# Side-chain replacements in a nanobody against a PilZ domain protein

The target is a PilZ domain-containing protein from unclassified Acidobacteriota.

Target sequence: MVPGKTTSRPATSPSRRLTSRVPTPGDVWVYWRCHGREDVSRVRDMSMGGLFIETSEPKDEGVRARLDFLVQEGQIRADAEVRHASSGIGLGLKFTALSEQDRPKLAALLTRLRAARNSH

Starting nanobody, numbered sequentially along the chain: EVQLQASGGGFVQPGGSLRLSCAASGAEMEIPEEGWFRQAPGKEREFVSAIGKLMDWYHYYADSVKGRFTISRDNSKNTVYLQMNSLRAEDTATYYCAWVMIGRIFRASIYWGQGTQVTVSS

The two are predicted to dock like this:
Amino acid sequence: MVPGKTTSRPATSPSRRLTSRVPTPGDVWVYWRCHGREDVSRVRDMSMGGLFIETSEPKDEGVRARLDFLVQEGQIRADAEVRHASSGIGLGLKFTALSEQDRPKLAALLTRLRAARNSH
Amino acid sequence: EVQLQASGGGFVQPGGSLRLSCAASGAEMEIPEEGWFRQAPGKEREFVSAIGKLMDWYHYYADSVKGRFTISRDNSKNTVYLQMNSLRAEDTATYYCAWVMIGRIFRASIYWGQGTQVTVSS
């Protein structure tokens, strides 16, 4: 390890803090497009690596989608891939692209959501 | 049945202004988010702006329009407005208003209004 980098800090335990899912009931909505279809869904939970969206739209695993988050941190655009489909419940998506400009906004969103959850 | 009527489009020179309106009729459900989207020829529809009504008090803007466009709502008229200032050629598109409606079991659906054309050219 490079001296001066602390990967063993508590915030980077084995399940790195940025990959932890945080619940987002009612706070986060995403506009998504997939195979010529478009919709807006509530995000159930999310991390820096992915999200679960509530939808009854059936989508096969491996299908790609483009996302726009509707949040106060600013416009966050991402490409994602369906990794899990729960029929009638929703879709688990993994981010496959996120610009350098938008990555800090996503991190800020997650920080805010964790803070809001802890104050309740 | 919900009906959305978008209006206020037109032809304008670069630097000009337009105000779009989206009036709803027949609505009998809660509408947590209302927004504007646009589609230029040959491109995918893209998000422009949204305003939260029940679950979020913030106004949202695409980066490309922030500082130039302002979304607002008149609750007494059930109407959402998009004030567009400092218009540029790349703002040329069909503009759609949309509602996110939450049905039973907290499922969301998006409803699209008819588009209104905005053309910015000299």

All structures and outcomes described here were computed, and none was measured in an experiment.

## Design 1: Ile110Met

Binder Ile110, in CDR3, rested against target Asp39 and Val40. Methionine was predicted to impair binding relative to the parent sequence (the best design so far, here the starting nanobody). No reliable pose emerged, perhaps because an unbranched, flexible chain fitted this spot less snugly.

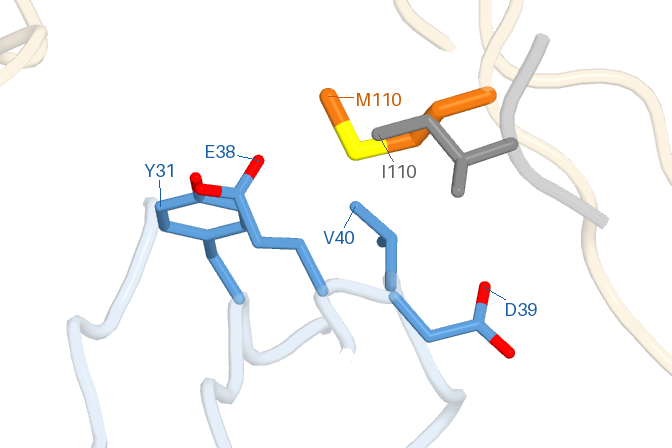
Ile110Met near target Asp39 and Val40, with the old side chain gray, the new one orange and target residues blue. Throughout, dashed lines are the polar contacts of just the one model drawn; the text counts only contacts that most of the models share.

## Design 2: Val100Tyr

The binder's Val100, also in CDR3, touched target Val40. With tyrosine there, computed binding went down. The complex became uncertain, and the rigid ring may have been too bulky.

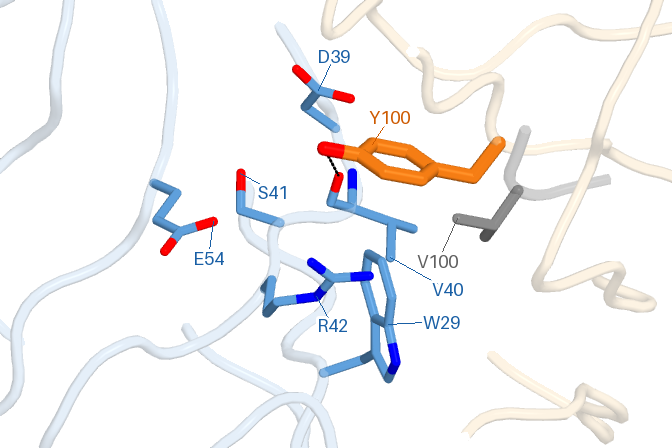
Val100Tyr with target Trp29, Asp39 and Val40.

## Design 3: Arg107Val

Arg107 of CDR3 only grazed target Ser56. The replacement underperformed in silico. The nanobody could not be placed reliably, a loss that so faint a contact did not explain.

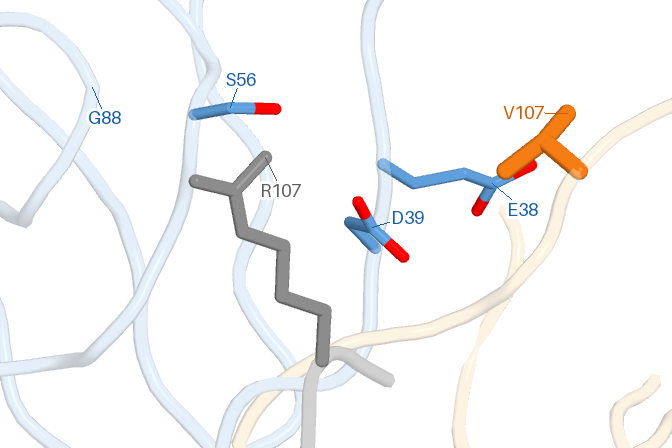
Arg107Val laid onto the earlier design's pose, with target Glu38, Asp39 and Ser56.

## Design 4: Asp56Glu

In CDR2, Asp56 had no lasting contact with the target. Glutamate was predicted to be harmless, though no better, and was not kept. It also stayed clear of the target and preserved the charge, which probably explained the tie.

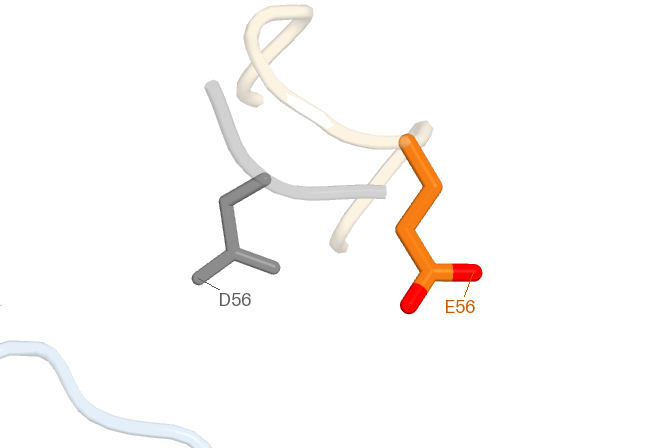
Asp56Glu with the old binder laid onto the new pose, and no target residue close enough to draw.

## Design 5: Phe106Gln

Binder Phe106, in CDR3, brushed target Arg42 and Glu54. Predicted affinity was lower with glutamine. No dependable binding mode remained; the ring may have supported the loop's shape, but the contacts left this open.

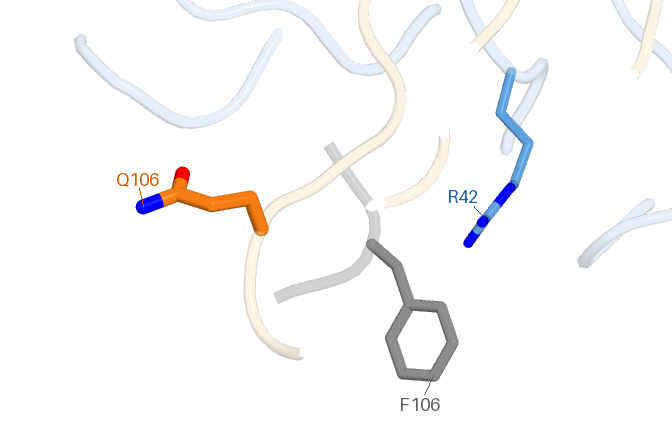
Phe106Gln laid onto the earlier design's pose, with target Arg42.

## Design 6: Ala108Asp

Ala108 of CDR3 lay against target Trp29. Aspartate was predicted to be harmful. The pose was poorly defined, plausibly because a carboxylate pays heavily for shedding water beside an aromatic ring.

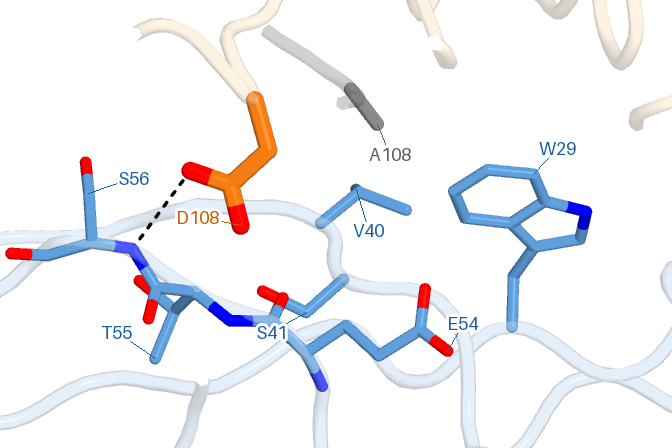
Ala108Asp with target Trp29, Val40 and Glu54.

## Design 7: Pro32Leu

The binder's Pro32, in CDR1, made no consistent target contact. Computed binding went down with leucine. No trustworthy complex resulted, and the contacts offered no reason.

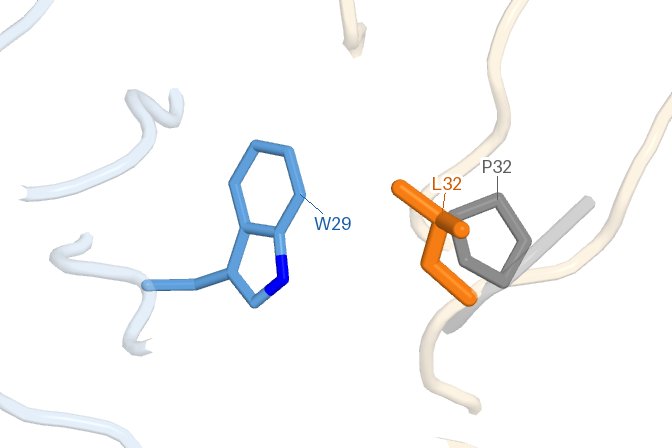
Pro32Leu with target Trp29.

## Design 8: Glu33Val

Glu33 of CDR1 made only glancing contact with target Trp29. Valine was predicted to improve binding, and this design became the parent sequence. Both Val33 and its neighbor Pro32 now sat against that tryptophan. Exchanging a charge for a compact nonpolar group probably let the loop settle onto the indole ring.

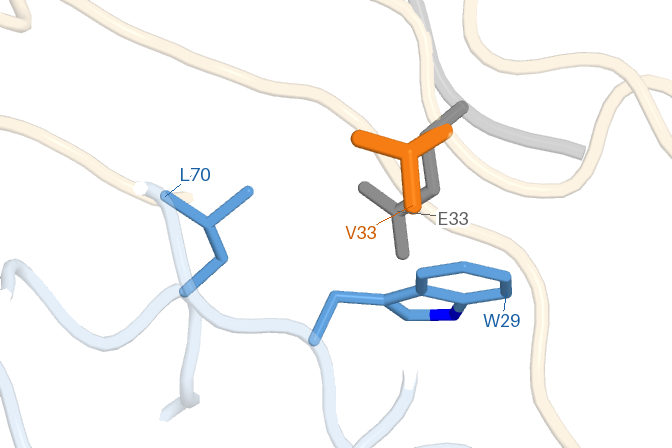
Glu33Val with target Trp29 and Leu70.

## Design 9: Arg107Asn and Ala108Phe

In CDR3, Arg107 skimmed target Glu54 and Ser56, while Ala108 touched target Trp29. Together the replacements were predicted to be very harmful. The binder's placement became unreliable. Phenylalanine may have crowded a space suited to alanine, but losing the arginine could also have been responsible.

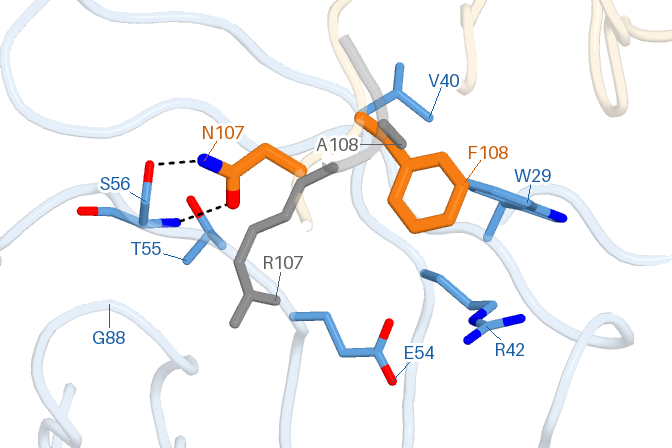
Arg107Asn and Ala108Phe with target Trp29, Glu54 and Ser56.

## Design 10: Val33Thr

Binder Val33 leaned on target Trp29. With threonine, predicted affinity was far lower. No convincing pose was found. Threonine has nearly valine's shape but carries a hydroxyl in place of one methyl, suggesting that this site needed nonpolar character as well as fit.

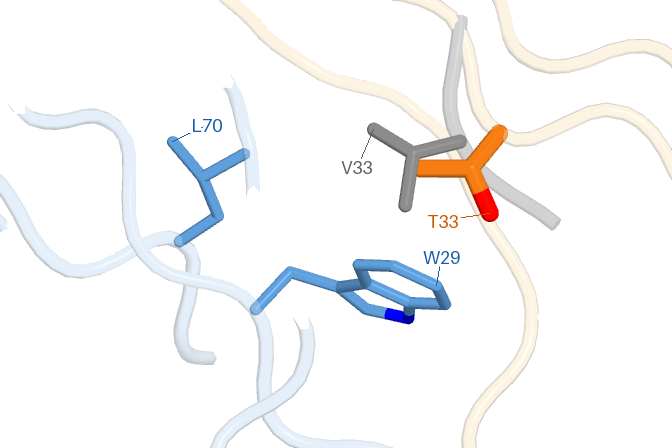
Val33Thr laid onto the earlier design's pose, with target Trp29 and Leu70.

## Design 11: Pro32Leu and Leu54Glu

Binder Pro32 contacted target Trp29, and Leu54 of CDR2 contacted target Gly26. The pair left computed binding about the same and was not adopted. Leu32 stayed against the tryptophan, while Glu54 traded the glycine contact for a salt bridge with target Arg42. Leucine at 32 had been unfavorable alone in the starting nanobody, so either Val33 made it tolerable or the salt bridge offset its cost.

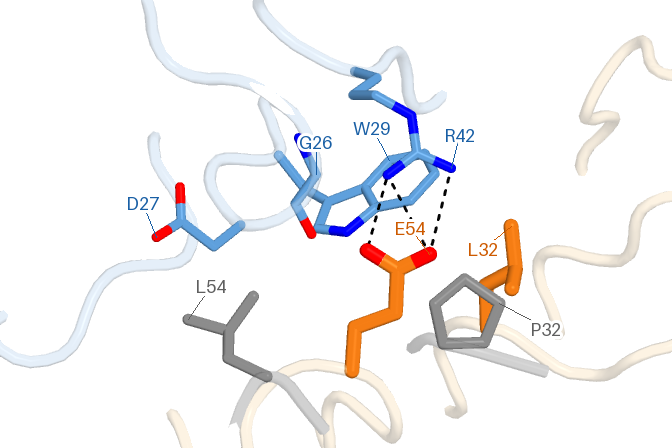
Pro32Leu and Leu54Glu with target Gly26, Trp29 and Arg42.

## Design 12: Leu54Ile

The binder's Leu54 sat beside target Gly26. Isoleucine performed about equally in silico, so the parent sequence stood. It kept that contact and also reached target Trp29. This position seemed permissive, and an added contact did not guarantee a predicted gain.

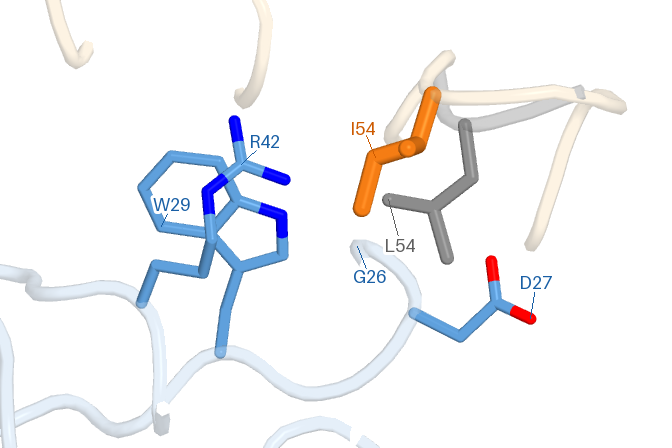
Leu54Ile with the old binder laid onto the new pose, near target Gly26 and Trp29.

## Design 13: Ile110Tyr

Binder Ile110 still lay against target Asp39 and Val40. Computed binding went down sharply with tyrosine. The complex could not be modelled with confidence. Together with the methionine result, this suggested a spot sensitive to shape, with little room for a ring.

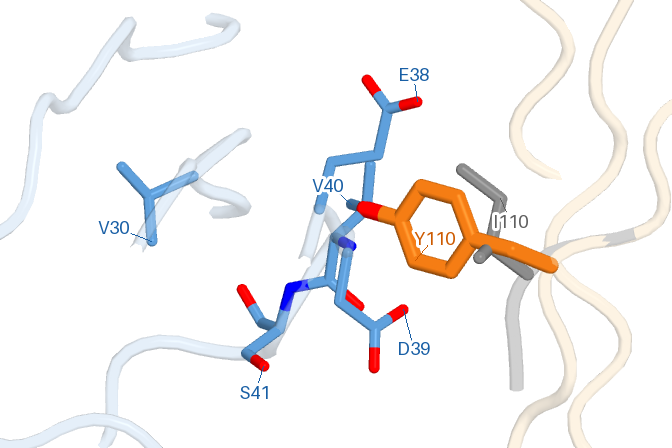
Ile110Tyr laid onto the earlier design's pose, with target Glu38, Asp39 and Val40.

## Design 14: Val100Lys

Binder Val100 now touched target Trp29 and Val40. Predicted affinity was far higher with lysine, which was carried into the parent sequence. Lys100 formed a salt bridge with target Asp39 and a hydrogen bond to the backbone of target Val40, while still lying against that valine. Unlike tyrosine, it offered a slender chain with a positive tip, which likely suited this nonpolar patch beside an acid. Elsewhere, binder Val33 reached target Val40 and binder Phe47 met target Tyr31, while binder Ala108 left target Trp29.

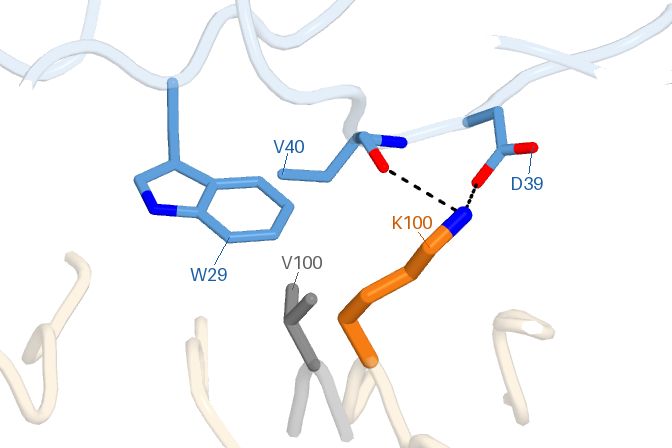
Val100Lys with target Trp29, Asp39 and Val40.

## Design 15: Pro32Val and Arg107Ile

Binder Pro32 rested on target Trp29, and binder Arg107 lightly touched target Ser56. The combination was predicted to impair binding. Val32 retained the tryptophan contact, Ile107 had no persistent partner, and binder Asp63 gained contact with target Gln75. These shifts did not explain the decline, although it echoed the earlier designs lacking Arg107.

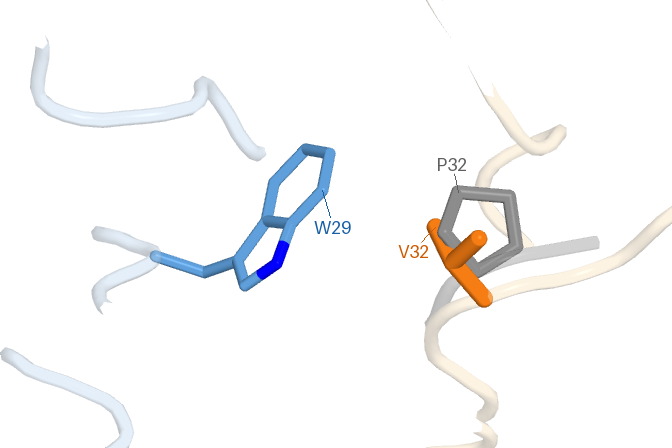
Pro32Val with target Trp29.

## Design 16: Val33Ala and Ile110Glu

Binder Val33 spanned target Trp29 and Val40, and binder Ile110 adjoined target Asp39 and Val40. This design underperformed badly in silico. It had no well-defined pose. Alanine would cover less of the tryptophan, and glutamate would bring a negative charge next to the target's aspartate; either or both could have caused the drop.

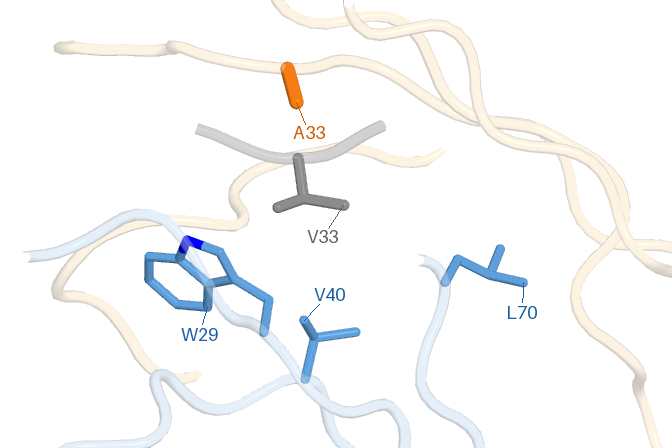
Val33Ala with target Trp29, Val40 and Leu70.

## Design 17: Gly52Glu and Ile110Leu

Gly52 of CDR2 had no regular target partner, while binder Ile110 met target Asp39 and Val40. The pair was predicted to be helpful, and both replacements entered the parent sequence. Glu52 lay against target Trp29 and hydrogen-bonded to it, presumably through the indole NH. Leu110 preserved isoleucine's contacts, probably because it too is branched, nonpolar and of the same size. Neither was tried alone, so the gain could not be assigned to one.

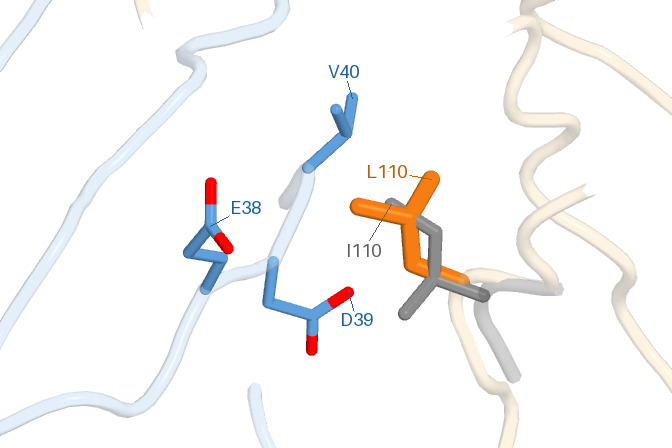
Ile110Leu with target Glu38, Asp39 and Val40.

## Design 18: Lys100Pro and Arg107Ser

Binder Lys100 touched target Trp29 and Val40, paired with target Asp39 and hydrogen-bonded to the Val40 backbone. Binder Arg107 had no stable contact. With both replaced, computed binding went down steeply. Pro100 kept only the nonpolar contact with target Val40, and Ser107 skimmed target Ser41, Glu54 and Thr55. Binder Val33 also drew away from target Val40, and binder Glu52 no longer lay against target Trp29. Losing lysine's polar interactions was a likely cause, though the serine may have contributed.

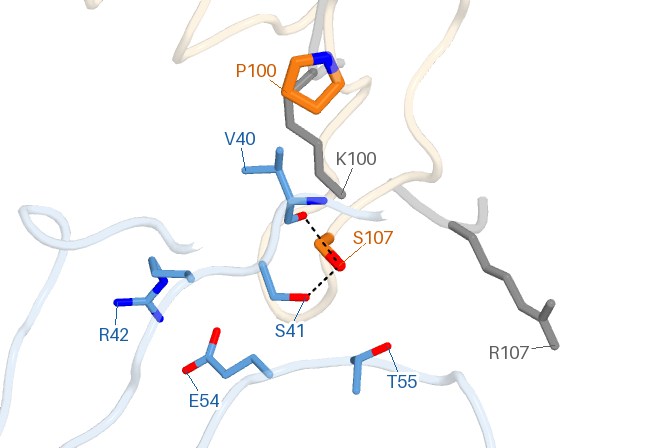
Lys100Pro and Arg107Ser with the old binder laid onto the new pose, near target Val40, Ser41, Glu54 and Thr55.

## The resulting nanobody

Design 17 was the best overall, carrying Glu33Val, Gly52Glu, Val100Lys and Ile110Leu. Its predicted affinity was far higher than the starting nanobody's, and its interface was modelled with confidence.

Final sequence: EVQLQASGGGFVQPGGSLRLSCAASGAEMEIPVEGWFRQAPGKEREFVSAIEKLMDWYHYYADSVKGRFTISRDNSKNTVYLQMNSLRAEDTATYYCAWKMIGRIFRASLYWGQGTQVTVSS

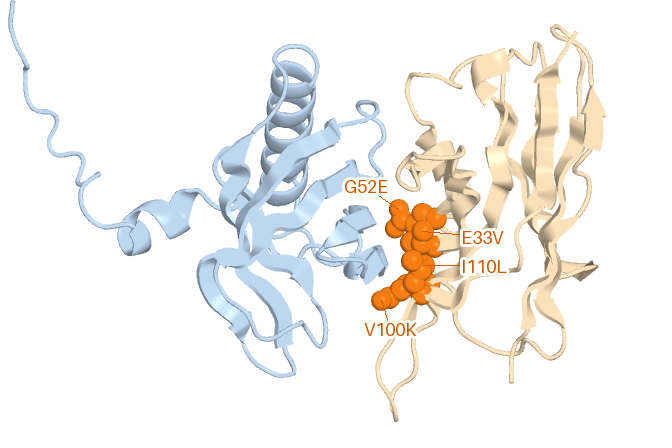
The whole final complex, with the target pale blue, the binder pale orange and side chains that differ from the start as orange spheres.

## What this target wants from a binder

The predictions favored a binder that covered target Trp29, Asp39 and Val40. At binder position 33 this meant nonpolar valine, with Pro32 beside it, and at 100 a lysine reaching the target's aspartate and neighboring backbone. Position 110 suited isoleucine or leucine, the latter favored together with a hydrogen-bonding glutamate at 52. Binder positions 54 and 56 appeared more forgiving.

The nanobody's framework supplied the rest of the modelled interface, although it was never varied. Its aromatic Phe37, Phe47, Tyr60 and Trp112 covered a target surface including Tyr31, Glu38, Leu70 and Val71. Binder Glu44 paired with target Arg33, binder Arg45 with target Glu38, and binder Asp63 with target Arg77 and Lys105, despite the like charge of target Asp102 nearby.

The predictions argued against polar side chains at binder position 33, tyrosine at 100 or 110, methionine at 110 and aspartate at 108. They also favored keeping binder Phe106 and Arg107: both made little contact with the target, yet every design that replaced either underperformed in silico.